A phenylalanine on one helix of our target, a phage tail assembly protein from Pseudomonadota, offers a broad aromatic face for a nanobody to lean against. Around it lie hydrophobic side chains, charged residues and a long loop. Every structure here is a model, and every effect on binding is a prediction drawn from those models, not a measurement.

The target sequence: MNQTHSQQIIAGHITVQLRQATTFNGVLRDSLTLRAPLVRDIRNAQRLTSDETEREMQLFASLAEVSVAELEGMAWRDYRRLQEAYFRLAADDDTGAGPTAPIAATAG

The starting nanobody: QVQLQESGGGLVQAGGSLRLSCAASGSVSEYNRWTWYRQAPGKQREWVATMLNGIVKMYASSVEGRFTLSRDNAKNTVYLQMNSLKPEDTAVYYCNLYDRGRNYWGQGTQVTVSS

Here is the predicted structure of the unmutated complex.
Amino acid sequence: MNQTHSQQIIAGHITVQLRQATTFNGVLRDSLTLRAPLVRDIRNAQRLTSDETEREMQLFASLAEVSVAELEGMAWRDYRRLQEAYFRLAADDDTGAGPTAPIAATAG
Amino acid sequence: QVQLQESGGGLVQAGGSLRLSCAASGSVSEYNRWTWYRQAPGKQREWVATMLNGIVKMYASSVEGRFTLSRDNAKNTVYLQMNSLKPEDTAVYYCNLYDRGRNYWGQGTQVTVSS
């Protein structure tokens, strides 16, 4: 776990570079931008009573302004990068836990 | 005040499965972070998996594809389904909840995977 999260938050957004270009809103893209979630975004996603995977994809679809079907078309490792980007936008860093921990990968 | 209780550990043969549970007593807010850590004898504590706000999940690379987090809101419980277990998964597994600025820890549950 020596990877550096190279994506940076700019004006409350983070842009994820895709290793495999994917079509979003009819356009082939090699990147996808997430905005930071508002409380409303979290509450809307939590209100969905479907399984947890569906909630996650609905949240990401909203934050990136794309459809769930389009997210399902992403390469898995690009989707994982999307998850990592979300954690950087939304995680509270005061505990130092989880995937955003320093390169030394020390938990807790 | 929240108290956490882990359960579901035990002895299993390599290739087997276990499901760990972490149940919270008391009130847990909607904006929380559930994390599983593990610690093998003589090693440092290792991050395993995190669920943020009951929506987004991340896993350590060593367990991705084999372990799955899930949550039962009605029981205020998170689960770690551990499949395709290997001897290197042997450890005490700890549940952590970060909620409203405070960390809560369980006492741990032992998982032992025999070859």
């Amino acid at each position: 776990m020596n990877q550096t999260h190279s994506q940076q938050i700019i004006a409350g957004h983070i842009t994820v570079q895709l290793r495999q270009a994917t079509t979003f809103n009819g356009v082939l893209r090699d990147s996808l931008t997430l905005r930071a979630p508002l409380v409303r975004d979290i509450r809307n996603a939590q209100r969905l009573t479907s399984d947890e995977t569906e909630r996650e994809m609905q949240l990401f679809a909203s934050l990136a302004e794309v459809s769930v079907a389009e997210l399902e078309g992403m390469a898995w490792r690009d989707y994982r990068r999307l998850q990592e980007a979300y954690f950087r936008l939304a995680a509270d860093d005061d505990t130092g836990a989880g995937p955003t921990a320093p390169i030394a990968a020390t938990a807790g | 005040q929240v108290q956490l209780q882990e359960s579901g550990g035990g002895l299993v043969q390599a290739g087997g499965s276990l499901r760990l549970s972490c149940a919270a007593s008391g009130s847990v807010s909607e904006y929380n972070r559930w994390t599983w850590y593990r610690q093998a004898p003589g090693k440092q504590r290792e991050w395993v998996a995190t669920m943020l706000n009951g929506i987004v999940k991340m896993y350590a690379s060593s367990v991705e594809g084999r372990f799955t987090l899930s949550r039962d809101n009605a029981k205020n419980t998170v689960y770690l389904q551990m499949n395709s277990l290997k001897p290197e998964d042997t450890a005490v597994y700890y549940c952590n909840l970060y909620d409203r600025g405070r960390n809560y820890w369980g006492q741990g549950t032992q998982v032992t995977v025999s070859s």

Numbering runs sequentially along each chain, without an antibody scheme. That phenylalanine is the target's Phe87, and the nanobody's CDR2 covers it with Thr50, Leu52, Val56 and Met58. CDR1 lies by the target's Ile42 and Gln46. Mutations are always in the nanobody, and each mutant is built on and compared with the best design so far, the reference.

## Mutant 1: position 53

We begin in CDR2 with histidine in place of Asn53, and the modelled interface improves greatly. Asparagine rests against the target's Ile42 and hydrogen-bonds through its backbone to Gln46. Histidine keeps both interactions and also reaches the target's Tyr86, packing against it and forming a hydrogen bond. A ring that is both flat and polar plausibly suits a tyrosine neighbour. This becomes the reference.

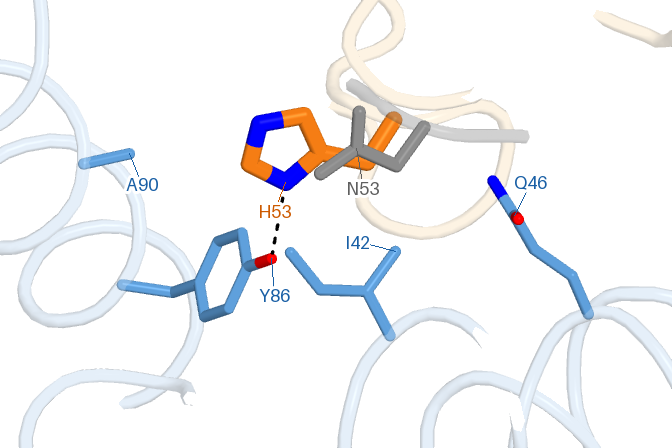
Histidine in place of Asn53 by the target's Ile42, Gln46 and Tyr86, with the old side chain gray, the new one orange and target residues blue. Dashes in these pictures mark polar contacts in a single prediction; a bond that most other predictions lack is treated as absent in the text.

## Mutant 2: positions 30 and 57

Isoleucine in place of Glu30, with threonine in place of Lys57, is predicted to be beneficial. Salt bridges to the target's Arg43 and Glu52 disappear. In return, Ile30 adds hydrophobic contact with the target's Ile42, and Thr57 hydrogen-bonds through its backbone to Glu56. Exposed salt bridges may be worth less here than packing, though we cannot separate the mutations. Both carry forward.

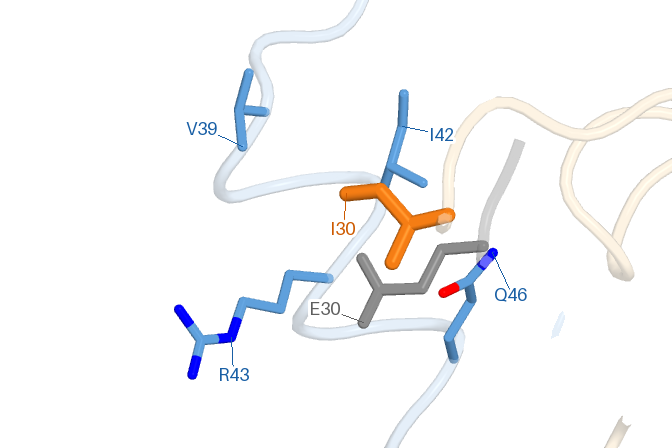
Isoleucine in place of Glu30, near the target's Ile42, Arg43 and Gln46.

## Mutant 3: positions 55, 98 and 103

With tyrosine in place of Ile55, glycine in place of Tyr98 and arginine in place of Asn103, we expect a much weaker binder. Tyr55 hydrogen-bonds to the backbone of the target's Ile42 but lacks isoleucine's packing on Ile42, Ala45 and Gln46. In CDR3, Gly98 gives up the target's Asp92 and Asp94, while Arg103 forms a salt bridge with Asp94. The pose shifts, and the new polar contacts apparently cannot repay the lost packing.

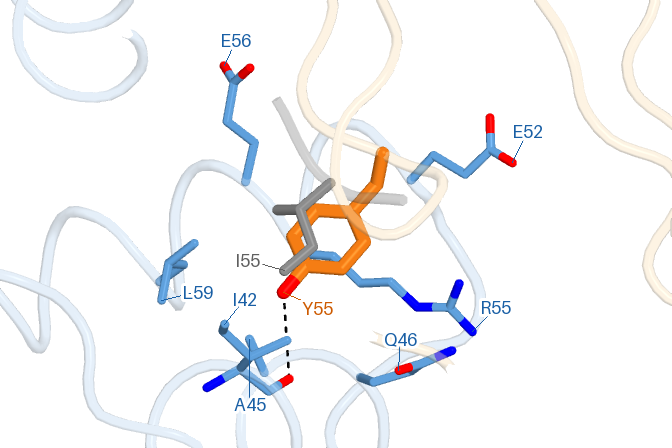
Tyrosine in place of Ile55, among the target's Ile42, Ala45, Gln46 and Leu59.

## Mutant 4: positions 55 and 58

Tyrosine in place of Ile55, now with phenylalanine in place of Met58, ranks far lower. No reliable binding pose emerges, so we have only the old contacts: Ile55 nestles among the target's Ile42, Ala45 and Leu59, and Met58 lies against Glu84 and Phe87. Tyr55 recurs in these setbacks, suggesting a ring fits poorly there, but it is never tested alone.

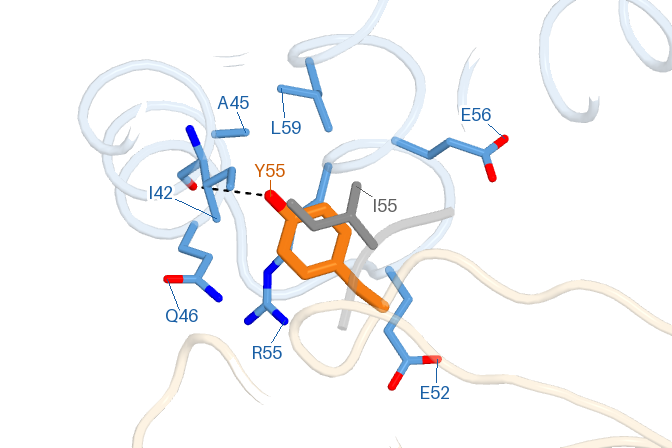
Tyrosine in place of Ile55, with the target's Ala45, Glu56 and Leu59.

## Mutant 5: positions 57 and 100

Serine in place of Thr57 and glycine in place of Arg100 are together predicted to be neutral. Serine keeps the hydrogen bond to the target's Glu56, which needs only the nanobody's backbone. Position 100, in CDR3, has no lasting contact either way. The reference stays.

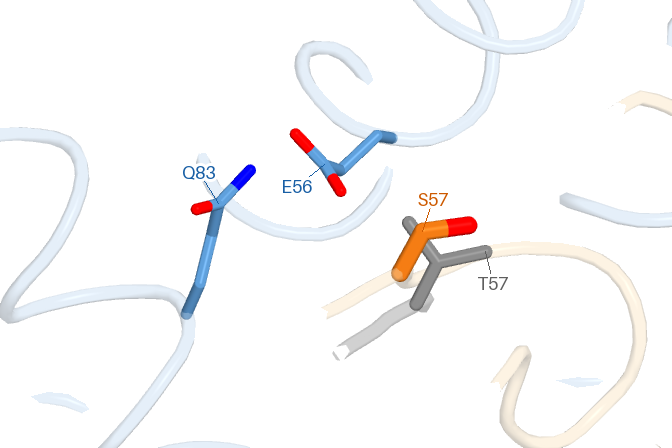
Serine in place of Thr57, near the target's Glu56 and Gln83.

## Mutant 6: positions 57 and 58

The ranking is essentially unchanged with serine in place of Thr57 and arginine in place of Met58. The backbone bond survives again, and arginine takes over methionine's packing on the target's Glu84 and Phe87, adding Gln83. Its long, flexible stem probably stands in for methionine. Neither mutation is kept.

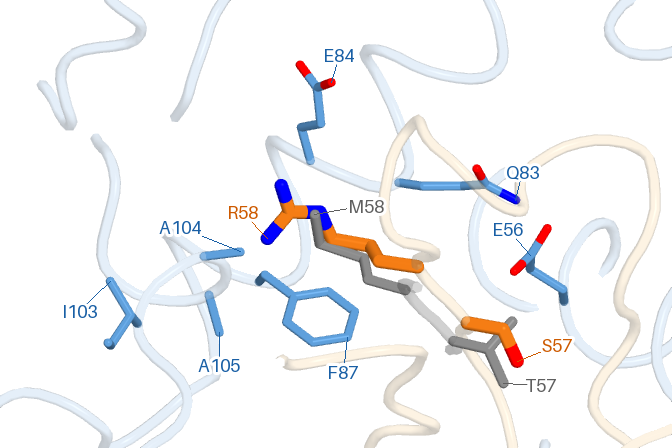
Arginine in place of Met58 and serine in place of Thr57, by the target's Glu56, Glu84 and Phe87.

## Mutant 7: positions 33 and 53

Glycine in place of Arg33, with tryptophan in place of His53, is predicted to be strongly deleterious. The model cannot place this nanobody with confidence. Arg33, in CDR1, only grazes the target, whereas His53 fits among the target's Ile42, Tyr86 and Ala90. Tryptophan may be too bulky there, though glycine could also loosen CDR1.

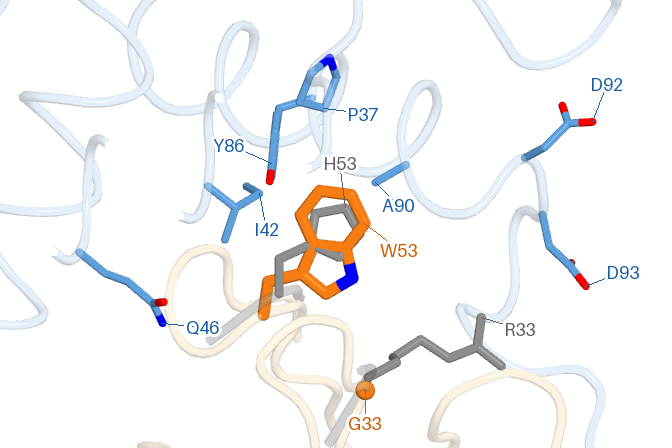
Tryptophan in place of His53 and glycine in place of Arg33, with the target's Ile42, Tyr86 and Asp92.

## Mutant 8: position 54

Asparagine in place of Gly54 is expected to reduce affinity. Glycine hardly meets the target. Asparagine gains a backbone hydrogen bond to the target's Arg55, but neighbouring Ile55 loses the target's Ala45. Perhaps this CDR2 turn relies on glycine's flexibility to seat the isoleucine.

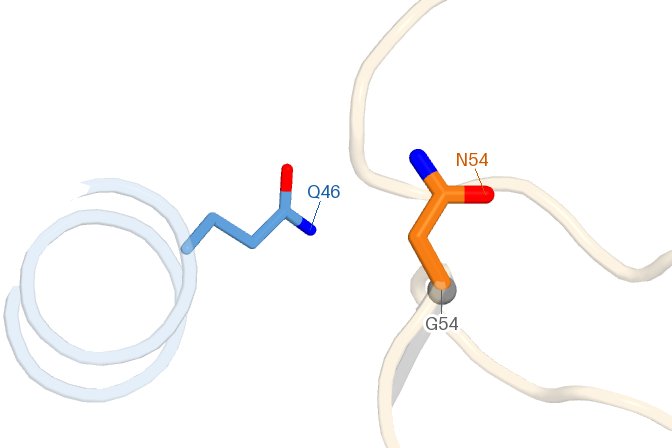
Asparagine in place of Gly54, near the target's Gln46.

## Mutant 9: positions 53 and 56

With asparagine in place of His53 and threonine in place of Val56, the modelled interface deteriorates sharply. No dependable pose remains. We have undone the histidine gain and put a hydroxyl where valine meets the target's Phe60, Tyr86 and Phe87. Since the starting design docks with Asn53, that polar group probably adds to the damage.

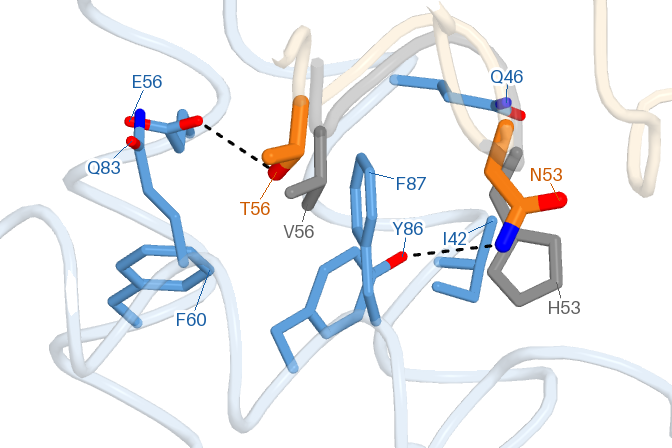
Threonine in place of Val56 and asparagine in place of His53, with the target's Phe60, Tyr86 and Phe87.

## Mutant 10: position 33

Lysine in place of Arg33 leaves predicted affinity about level. Where arginine brushes the target's loop, lysine forms a salt bridge with its Asp94. A charge pair open to water may earn little, and we keep the reference.

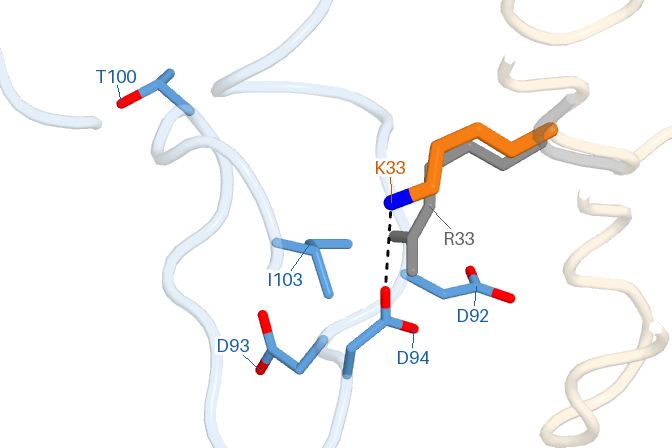
Lysine in place of Arg33, by the target's Asp92, Asp93 and Asp94.

## Mutant 11: positions 50, 58 and 59

Next come phenylalanine in place of Thr50, arginine in place of Met58 and tryptophan in place of Tyr59, and the mutant ranks far lower. It has no trustworthy pose. Arg58 is tolerated in mutant 6, so suspicion falls on the new rings. Thr50 sits directly against the target's Phe87, where room may be scarce, while Tyr59 has no stable target contact.

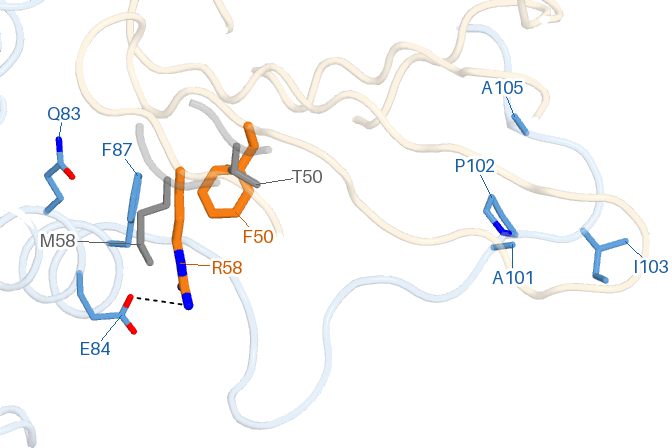
Arginine in place of Met58 and phenylalanine in place of Thr50, near the target's Glu84 and Phe87.

## Mutant 12: positions 31, 52 and 54

Arginine in place of Tyr31, proline in place of Leu52 and glutamine in place of Gly54 are expected to reduce affinity severely. The docking becomes uncertain. In the reference, Tyr31 covers the target's Val39 and Ile42, and Leu52 covers Tyr86, Phe87 and Ala90. Charge on a hydrophobic patch, a constrained backbone or the lost glycine could each be responsible.

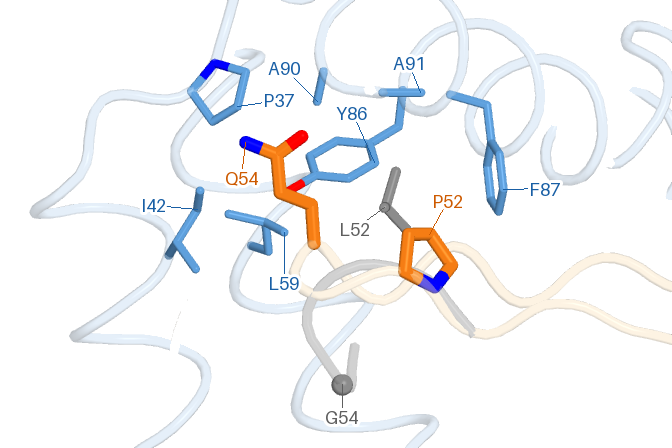
Glutamine in place of Gly54 and proline in place of Leu52, overlaid on the reference pose by the target's Tyr86, Phe87 and Ala90.

## Mutant 13: position 35

Valine in place of Thr35 is predicted to be neutral. These similarly shaped residues both lack steady contact with the target, so the CDR1 hydroxyl seems dispensable. Thr35 stays.

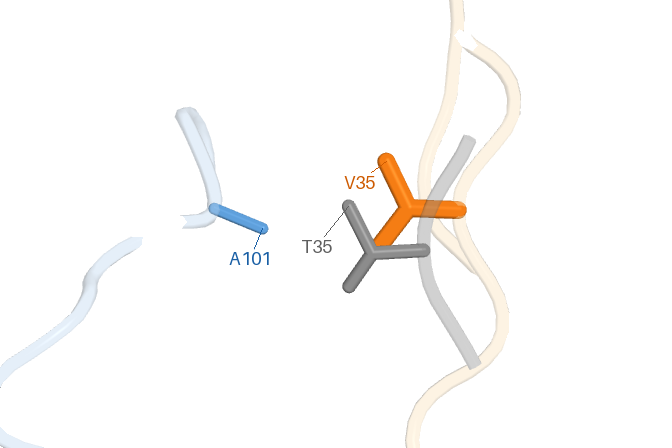
Valine in place of Thr35, with the target's Ala101.

## Mutant 14: position 31

Isoleucine in place of Tyr31 ranks about the same. It lets go of the target's Val39 but still packs on Ile42, suggesting that a smaller hydrophobic side chain suffices. The reference is unchanged.

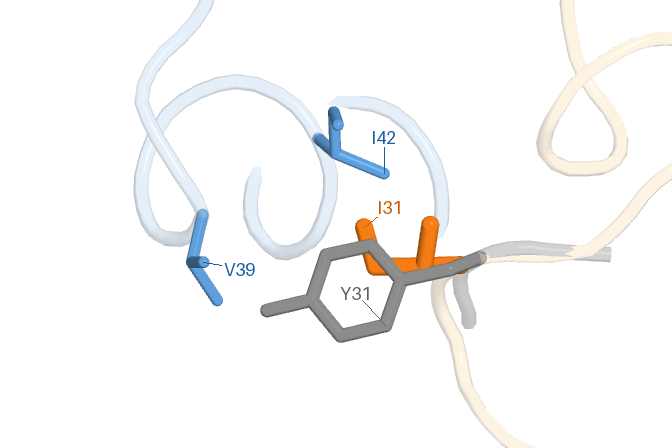
Isoleucine in place of Tyr31, beside the target's Val39 and Ile42.

## Mutant 15: positions 33, 50 and 57

With lysine in place of Arg33, alanine in place of Thr50 and arginine in place of Thr57, we expect a stronger binder. The pose shifts. Lys33 now packs on the target's Phe87 and forms a salt bridge with Asp93, while Ala50 maintains contact with Phe87. Arg57 keeps the backbone bond and adds a hydrogen bond to the target's Thr53, and the framework's Glu64 gains the target's Trp76.

Lysine alone is neutral, so alanine may be making room for it, but the credit belongs to the set. All three enter the reference.

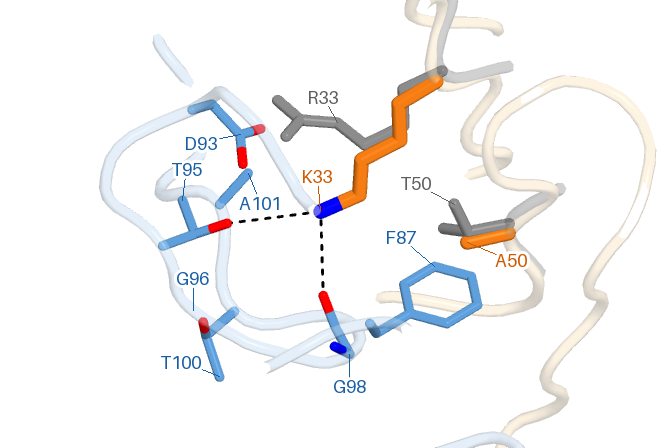
Lysine in place of Arg33 and alanine in place of Thr50, by the target's Phe87 and Asp93.

## Mutant 16: positions 30 and 56

The modelled interface deteriorates greatly with asparagine in place of Ile30 and leucine in place of Val56. Asn30 retains the backbone bond to the target's Gln46 but loses isoleucine's packing on Ile42, Arg43 and Gln46. Leu56 loses the target's Phe60, the pose moves, and His53 parts from the target's Tyr86. Shape may matter at position 56 as much as hydrophobicity, although either mutation could drive the shift.

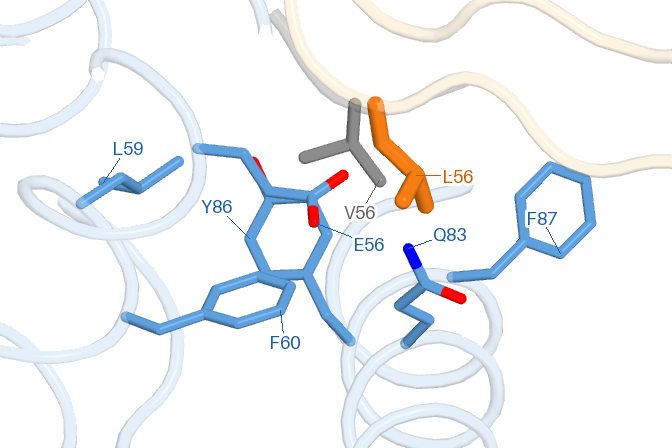
Leucine in place of Val56, among the target's Phe60, Tyr86 and Phe87.

## Mutant 17: positions 55 and 57

Proline in place of Ile55, with glutamate in place of Arg57, is predicted to be highly deleterious. No convincing pose is found. Proline could distort the turn and forfeit isoleucine's packing, while glutamate brings negative charge near the target's Glu52 and Glu56.

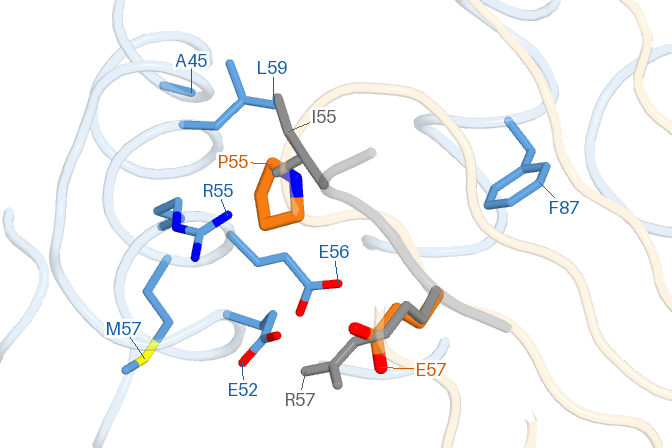
Proline in place of Ile55 and glutamate in place of Arg57, overlaid on the reference pose near the target's Glu52, Glu56 and Leu59.

## Mutant 18: positions 50 and 52

Threonine in place of Ala50, with phenylalanine in place of Leu52, ranks far lower. Thr50 still touches the target's Phe87, but Phe52 lacks leucine's contacts with Phe87 and Ala91. The nanobody's Lys33 also loses the target's Phe87 and Asp93. Earlier references accommodate Thr50, so the ring, or the combined bulk, probably disrupts this cluster.

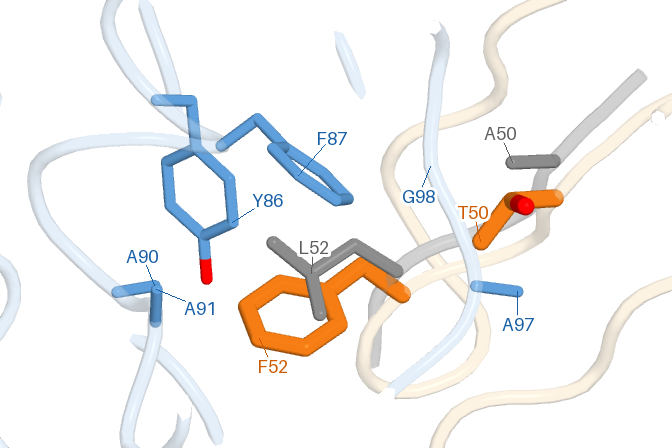
Phenylalanine in place of Leu52 and threonine in place of Ala50, by the target's Tyr86, Phe87 and Ala90.

## What the target asks for

The best design is mutant 15, which ranks far higher than the start and has a confidently modelled interface. It carries Ile30, Lys33, Ala50, His53 and Arg57.

Its sequence: QVQLQESGGGLVQAGGSLRLSCAASGSVSIYNKWTWYRQAPGKQREWVAAMLHGIVRMYASSVEGRFTLSRDNAKNTVYLQMNSLKPEDTAVYYCNLYDRGRNYWGQGTQVTVSS

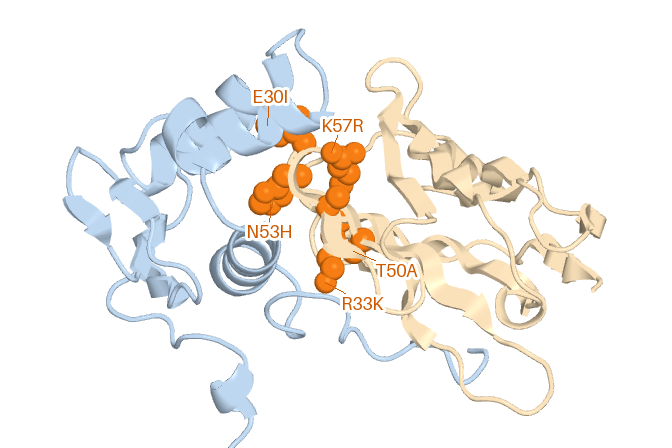
The final complex, with the target pale blue, the nanobody pale orange and the side chains that differ from the start as orange spheres.

The predictions favor a closely fitted CDR2. Against the target's Tyr86 and Phe87, they favor a small residue at nanobody position 50, leucine at 52, valine at 56 and a long, flexible side chain at 58. Histidine at 53, packing and hydrogen-bonding with the target's Tyr86, is the clearest single gain. Glycine at 54 and isoleucine at 55 suit the turn by the target's Ala45, while hydrophobic residues at 30 and 31 cover its Ile42.

Position 57 supplies a backbone bond and accepts several side chains, with arginine favored in company with Lys33 and Ala50. Extra polar contacts alone guarantee little. The predictions argue against large rings or prolines within CDR2, polar replacements for its hydrophobic core, and negative charge at 57, though these warnings come from combined mutations.